Researcher: The target is a host attachment protein from Ferrimonas, or possibly one domain of it, and the binder is a nanobody.

Target sequence: MPDTWVLVADSCHARFFTNEQASGPIVEQYALTNPSGRLHRGDIVSDRQGHNRKGDMGHEAKAQQEGISRFASSVCETLEQARNEGELGKLYVVAPPQFLGELRKHQSTPLQKHVAQELGKNLATSDVDTIRDALPNRL

Starting nanobody: EVQLVESGGGQVETGGSLRLSCQASGSTSSLTQQAWFRQRPGKEREFVATIVIRYGPPTYGSSVKGRFTISRDNAKSTVYLQMNSLKPEDTAVYYCYASDRLTDSWGQGTQVTVSS

The predicted pose of the binder on its target:
């Protein structure tokens, strides 16, 4: 019987946990970082004095959104591969509401059927005990 | 800690091909992801391609999709970037990137120059 998975993510980080026993612990097995997030630190971008130059605001926002969309796609492809290999049982998704929306855009119908519950919280940097406490007692 | 060394850069004509390598050493068993970035003259560093170790297909920046292929040799802890149908706008310093749960690392970069 394939394990239950827990995805805990935001637009910059995705952490993948498994749970073998329904009331037992979760164990972090894998993690991804949005590579585009490493390019867009505020103090580096702000070298241009103040905010964006006039006319560039839409271009930079679009580039950032494309990076977030690409990251959500990569996260969903990771889950899809696990599903195709028979490793994915039930799936719990913990992410901020905006990123949950991005993830749904990239989930196939078969992958969506694995989703047992979504939690609209940003726990991507939380310790494992905090994450486990936010989940149902039995997974 | 992981150290990254790029190789395979050089000069090539438009339409040509080049293969970059990035060998990782040190604590490589904890890596989950490797990637390529590039910095074109006068531009900020930009995403080129990433590969997720163990799961998922690679992903690519829109300007290189269909022309570049990232792959990994797990036994050698080496990631490759096969660059086909090269254009002058692909001229850049290419950087290898790797990450795990705790840290990320960057290579020193390798120059690729595409002549018309």
């Amino acid at each position: 019987m394939p394990d239950t998975w827990v995805l805990v993510a935001d637009s910059c980080h995705a952490r993948f946990f498994t749970n073998e026993q329904a009331s037992g612990p979760i164990v972090e097995q894998y993690a991804l970082t949005n590579p585009s997030g490493r390019l867009h630190r505020g103090d580096i971008v702000s070298d241009r004095q103040g905010h964006n130059r006039k006319g560039d605001m839409g271009h930079e926002a679009k580039a950032q959104q494309e990076g977030i969309s690409r990251f959500a796609s990569s996260v969903c492809e990771t889950l899809e591969q696990a599903r195709n290999e028979g490793e994915l049982g039930k799936l719990y998704v913990v992410a901020p509401p905006q990123f949950l929306g991005e993830l749904r855009k990239h989930q196939s119908t078969p992958l969506q059927k694995h989703v047992a519950q979504e939690l609209g919280k940003n726990l991507a940097t939380s310790d494992v005990d905090t994450i486990r406490d936010a989940l149902p007692n039995r997974l | 800690e992981v150290q990254l060394v790029e190789s395979g850069g050089g000069q090539v004509e438009t339409g040509g091909s080049l293969r970059l390598s990035c060998q990782a050493s040190g604590s490589t068993s904890s890596l989950t992801q490797q990637a390529w970035f590039r910095q074109r003259p006068g531009k900020e560093r930009e995403f080129v391609a990433t590969i997720v170790i163990r799961y998922g297909p690679p992903t690519y920046g829109s300007s290189v999709k269909g022309r570049f292929t990232i792959s990994r040799d797990n036994a050698k802890s080496t990631v490759y970037l096969q660059m086909n149908s090269l254009k002058p706008e692909d001229t850049a310093v290419y950087y290898c990137y790797a990450s795990d749960r705790l840290t990320d690392s960057w290579g020193q970069g390798t120059q690729v120059t595409v002549s018309s």

What site are we discussing?

Modeller: A surface formed by the target's strand around Tyr30 to Thr33, the residues just beyond it, and the helix from about Arg70 to Glu85. Numbering is sequential along each chain, without an antibody scheme. All structures and binding effects here are computed, not measured.

Researcher: The starting nanobody is our template, the design to beat, and has no reliable docking position or contacts. The first step changes its glycine 56 to phenylalanine in CDR2 and serine 99 to asparagine in CDR3. Any binding benefit?

Modeller: None. The pair is a predicted liability. The variant has no reliable position either, so contacts cannot explain the loss.

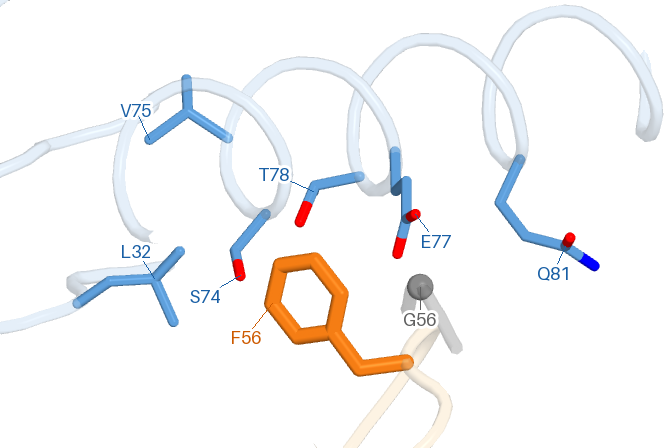
Glycine 56 to phenylalanine near target Leu32, Ser74 and Thr78, with the old side chain gray, the new one orange and target residues blue. Each close-up shows one of several predicted models, with close polar atoms joined by dashes; the description keeps to bonds found in a majority of the models.

Researcher: From the same unplaced template, take proline 57 to valine, serine 99 to histidine and aspartate 104 to glutamate. Summarise the consequence.

Modeller: Enhanced binding is predicted, and the nanobody now settles on the target. Val57 rests against target Glu77 and His99 against Thr33, while Glu104 finds no stable partner. No single mutation can take the credit, and all three enter the template.

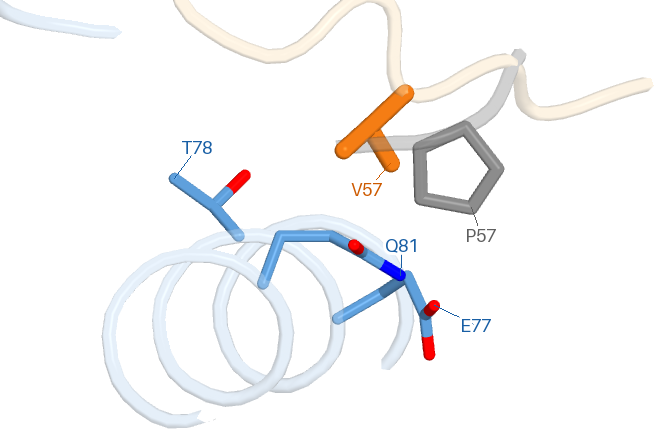
Proline 57 to valine, with target Glu77, Thr78 and Gln81.

Researcher: Next is arginine 101 to glycine in CDR3. The arginine grazes target Glu28 and Ala31. Which way does affinity shift?

Modeller: Upward, by prediction, so Gly101 stays. It only brushes Ala31. Perhaps the long, charged side chain costs more to accommodate than its glancing contacts repay.

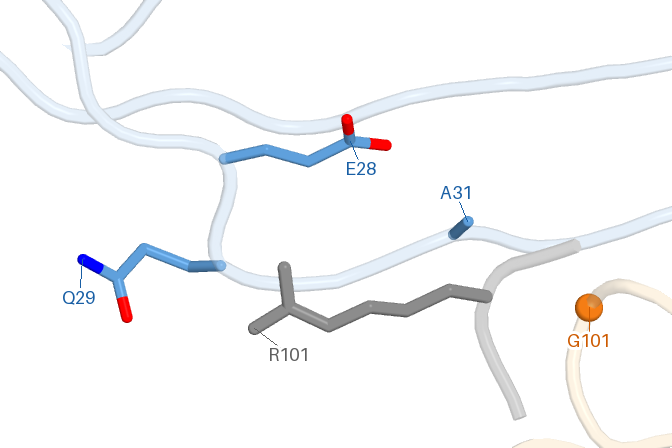
Arginine 101 to glycine, with target Glu28, Gln29 and Ala31.

Researcher: Now valine 52 to lysine, isoleucine 53 to leucine and tyrosine 55 to arginine, in CDR2. Val52 lies against target Tyr30 and Leu32, and Ile53's backbone hydrogen-bonds to Tyr30. Tyr55 sits on Thr78, Gln81, Ala82 and Glu85 and hydrogen-bonds to Glu87. Does this undermine the template?

Modeller: Yes, severely, in the prediction. The variant has no dependable placement. Putting charged chains where valine and an aromatic ring were packed is a plausible cause, though this step cannot separate the mutations.

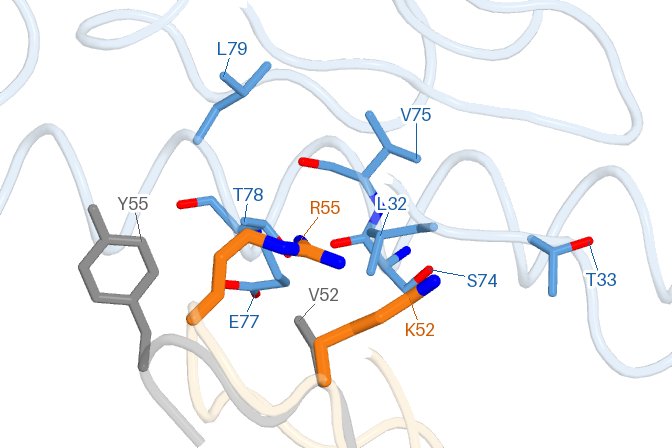
Tyrosine 55 to arginine and valine 52 to lysine, overlaid on the earlier pose near target Leu32, Ser74 and Thr78.

Researcher: Any benefit from glycine 56 to serine? The glycine has no lasting target contact.

Modeller: Yes, a predicted benefit, and Ser56 joins the template. It has no lasting contact either, so the interface offers no explanation. Serine is less flexible than glycine and might steady CDR2.

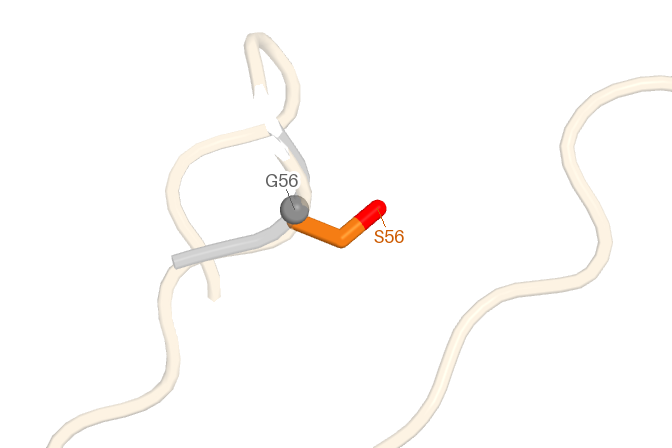
Glycine 56 to serine, with no target residue near enough to draw.

Researcher: Val57 rests on target Glu77. Summarise the effect of valine 57 to leucine.

Modeller: Predicted binding is essentially unaltered, so valine stays. Leucine reaches Thr78 and Gln81 as well as Glu77, and the nanobody's Phe47 meets target Pro35. Extra contact with this polar stretch of helix apparently adds little.

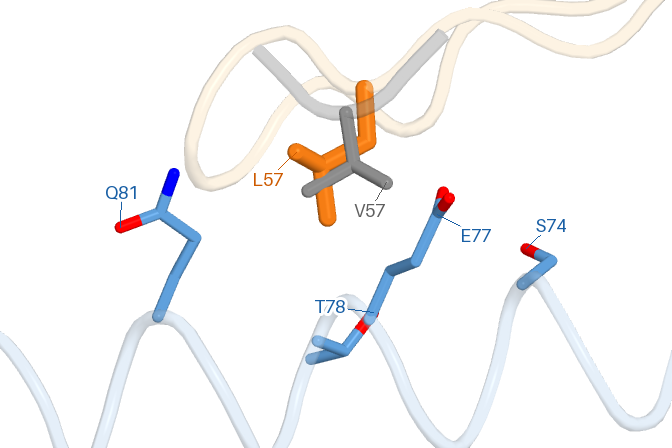
Valine 57 to leucine, with target Ser74, Glu77, Thr78 and Gln81.

Researcher: Consider histidine 99 to serine, glycine 101 to valine and glutamate 104 to leucine. His99 leans on target Thr33, Gly101 skims Ala31, and Glu104 has no stable partner. Where does affinity go?

Modeller: In neither direction; predicted affinity is about the same, and the template stands. Val101 packs against Ala31 and Leu104 against Arg38, while Ser99 holds no steady contact. Gains and losses may cancel.

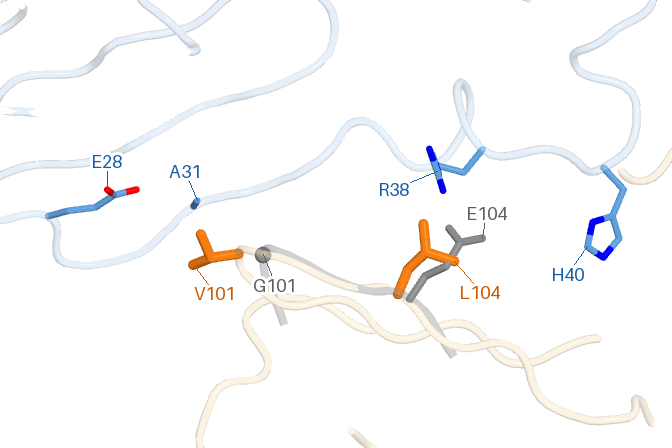
Glycine 101 to valine and glutamate 104 to leucine, with target Glu28, Ala31, Arg38 and His40.

Researcher: Tyr55 still covers the target helix from Thr78 to Glu85 and bonds to Glu87. Does tyrosine 55 to lysine undermine that?

Modeller: Yes, predicted binding falls sharply, and the docking position becomes uncertain. Lysine might seem suited to the nearby glutamates, but a thin, flexible chain probably cannot replace the ring's broad packing.

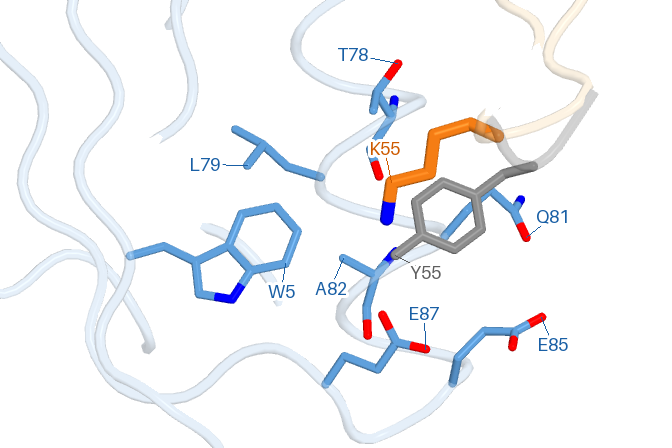
Tyrosine 55 to lysine, overlaid on the earlier pose with target Thr78, Gln81, Ala82, Glu85 and Glu87.

Researcher: With those same starting contacts, any benefit from tyrosine 55 to phenylalanine?

Modeller: None. It is a predicted liability, though milder than lysine. The ring still lies on Gln81, Ala82 and Glu85, but the Glu87 hydrogen bond and Thr78 contact are gone. This suggests the ring holds the pose and the hydroxyl adds grip.

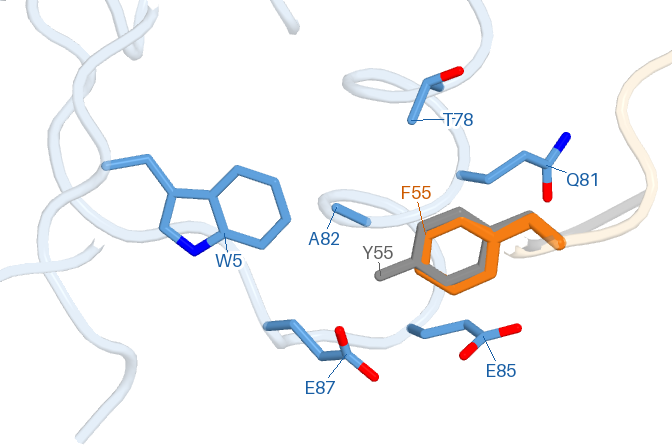
Tyrosine 55 to phenylalanine, with target Thr78, Gln81, Ala82, Glu85 and Glu87.

Researcher: Summarise tyrosine 55 to arginine on its own, replacing that same helix packing and Glu87 bond.

Modeller: Greatly reduced binding is predicted, with no trustworthy pose. Arginine can donate hydrogen bonds, yet fares like lysine, so positive charge seems no substitute for the ring. This mutation could have been enough to sink the earlier CDR2 triple.

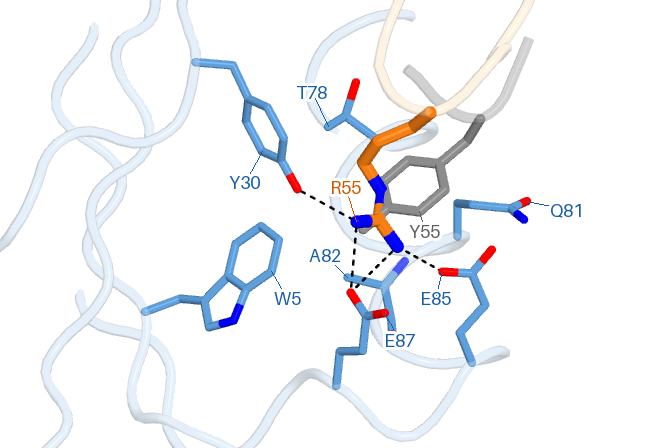
Tyrosine 55 to arginine, with target Tyr30, Thr78, Gln81, Glu85 and Glu87.

Researcher: In CDR1, Gln33 nestles against target Leu32 and Thr33 and hydrogen-bonds to Thr33's backbone. Which way does glutamine 33 to asparagine move affinity?

Modeller: Steeply downward, by prediction, and the nanobody loses its defined position. Asparagine keeps the amide but is one carbon shorter, so it probably cannot reach that backbone while preserving the packing.

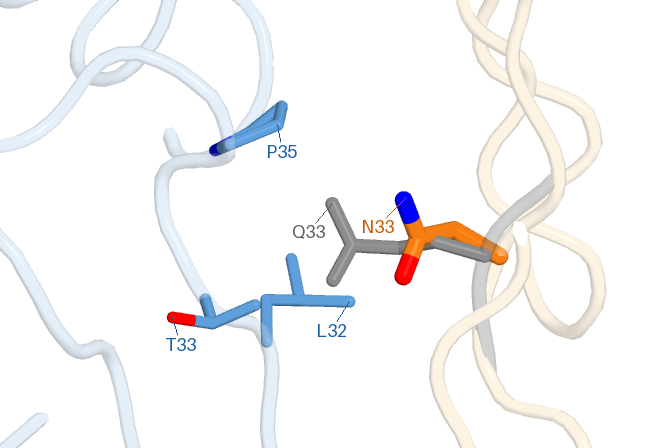
Glutamine 33 to asparagine, overlaid on the earlier pose with target Leu32, Thr33 and Pro35.

Researcher: Try valine 52 to leucine, tyrosine 55 to phenylalanine and threonine 59 to asparagine. Val52 touches target Leu32, Tyr55 the helix and Glu87, and Thr59 meets Arg70. Does this undermine the template?

Modeller: Yes, the predicted loss is large, and no pose is dependable. Phe55 alone does less harm, so the mutations at 52 or 59 likely contribute, perhaps by fitting poorly where compact, branched side chains sat.

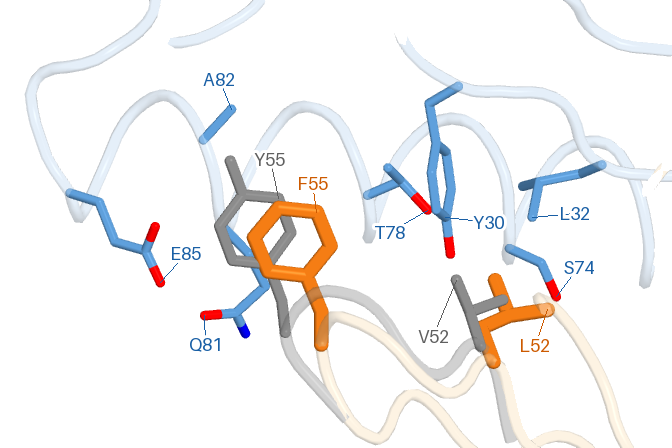
Tyrosine 55 to phenylalanine and valine 52 to leucine, with target Tyr30, Leu32, Thr78 and Gln81.

Researcher: His99 leans on target Thr33. Any benefit from histidine 99 to serine alone?

Modeller: Yes, a predicted benefit, so the template regains its original serine. Ser99 hydrogen-bonds to Thr33, and the nanobody's Thr32 comes against target Ala31. A small hydroxyl may suit Thr33 better than a bulky ring. That bond is absent when Val101 and Leu104 accompany the serine, so the neighbours seem to matter.

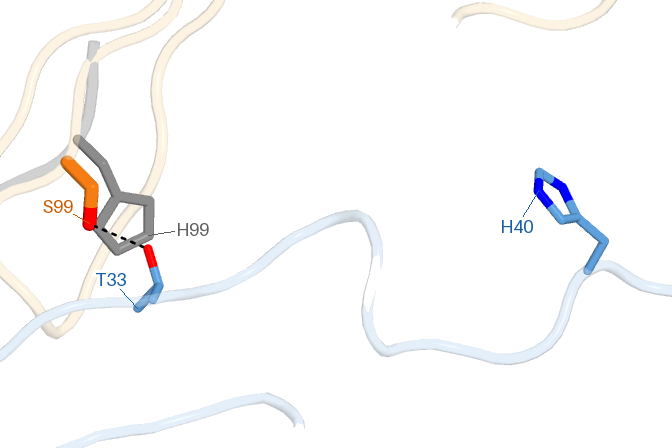
Histidine 99 to serine, with target Thr33 and His40.

Researcher: Leu31 in CDR1 has no persistent target contact. Summarise leucine 31 to isoleucine.

Modeller: Predicted binding is about unaltered, and leucine stays. Ile31 makes no persistent contact either. Elsewhere, the nanobody's Phe37 and Arg45 meet target Leu39, but its Glu44 approaches the similarly charged Asp43 and its Thr32 leaves Ala31. These shifts may offset each other.

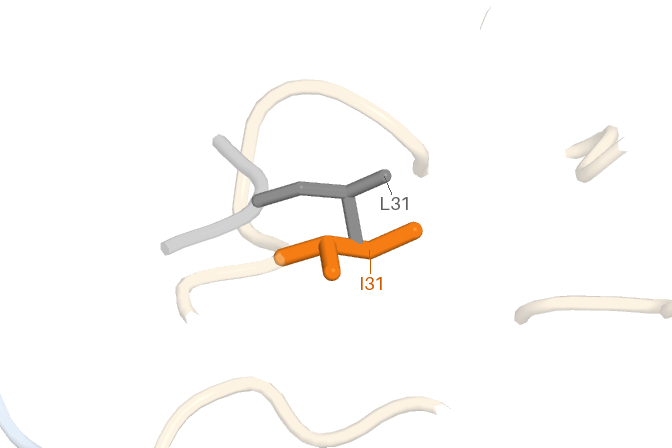
Leucine 31 to isoleucine, with no target residue within drawing range.

Researcher: Now isoleucine 53 to tryptophan and leucine 102 to isoleucine. Ile53 only brushes target Tyr30, and Leu102 skims Thr33. Which way does affinity shift?

Modeller: Downward, in the prediction. Trp53 finds no stable contact, while Ile102 still skims Thr33. The bulky tryptophan may disturb CDR2, but neither mutation is isolated.

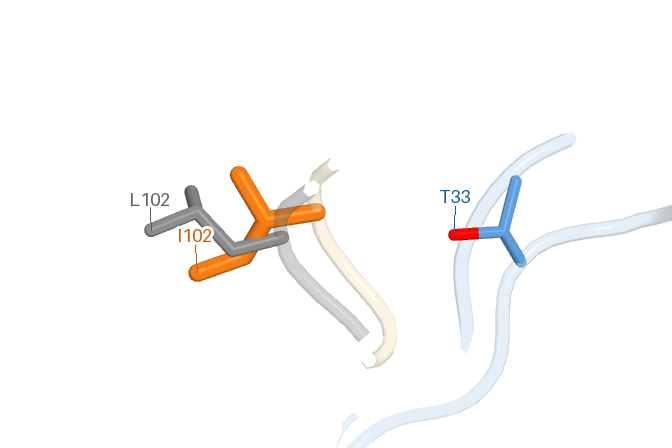
Leucine 102 to isoleucine, with target Thr33.

Researcher: Pair leucine 31 to isoleucine with proline 58 to lysine. Neither old residue holds a target contact. Does that undermine the template?

Modeller: No, it is predicted to build on it, and both are kept. Neither new residue holds a contact, and the nanobody's Thr32 loses its packing on Ala31, so contacts do not explain the gain. Since Ile31 alone is neutral, Lys58 or the combination is the likely source, possibly by relaxing CDR2's backbone.

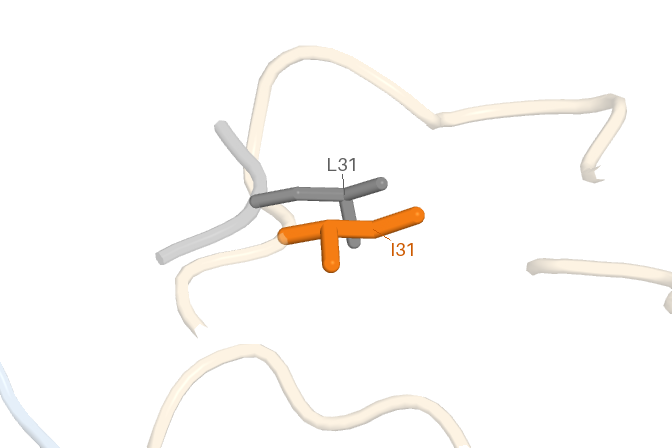
Leucine 31 to isoleucine in the paired variant, with no target residue close enough to show.

Researcher: Which design is best overall?

Modeller: That one, with a confidently modelled interface and far better predicted binding than the start. It carries Ile31, Ser56, Val57, Lys58, Gly101 and Glu104.

Final nanobody: EVQLVESGGGQVETGGSLRLSCQASGSTSSITQQAWFRQRPGKEREFVATIVIRYSVKTYGSSVKGRFTISRDNAKSTVYLQMNSLKPEDTAVYYCYASDGLTESWGQGTQVTVSS

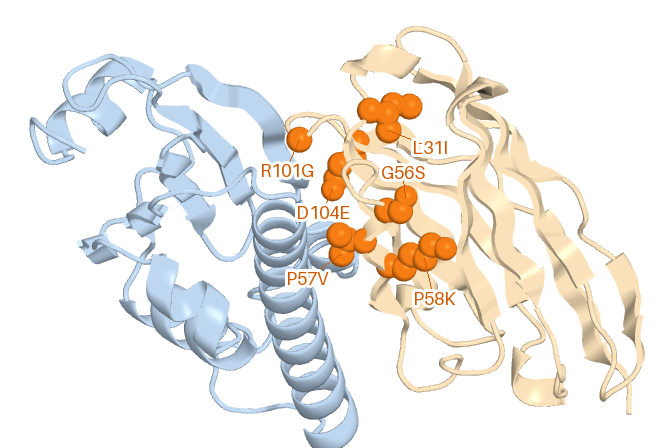
The whole final complex, target pale blue and nanobody pale orange, with side chains that differ from the start as orange spheres.

Researcher: What does this target want from a binder?

Modeller: The predictions favor tyrosine at 55, with its ring on the target helix and its hydroxyl at Glu87, and glutamine at 33, long enough to reach target Thr33's backbone. They also favor small residues in CDR3: in the final model, Ser99 and the backbone of Gly101 hydrogen-bond to Thr33.

Around these, the nanobody's Thr32, Ile53 and Arg54 make backbone hydrogen bonds with target Tyr30, and hydrophobic Val52 lies on Tyr30 and Leu32. Val57 and Thr59 meet the helix, while aromatic Phe37, Phe47 and Tyr97 cover target Pro35, Leu39 and Arg70 between them. Salt bridges join Arg54 to target Glu87 and Glu104 to Arg38, though neither is tested alone. Away from the contacts, serine at 56 is favored, and probably lysine at 58.

The predictions argue against lysine or arginine at 55, removing its hydroxyl, or shortening Gln33. Larger residues at 52 and 53 are suspect, although they appear only in combinations, and extra hydrophobic bulk at 57 brings no predicted gain.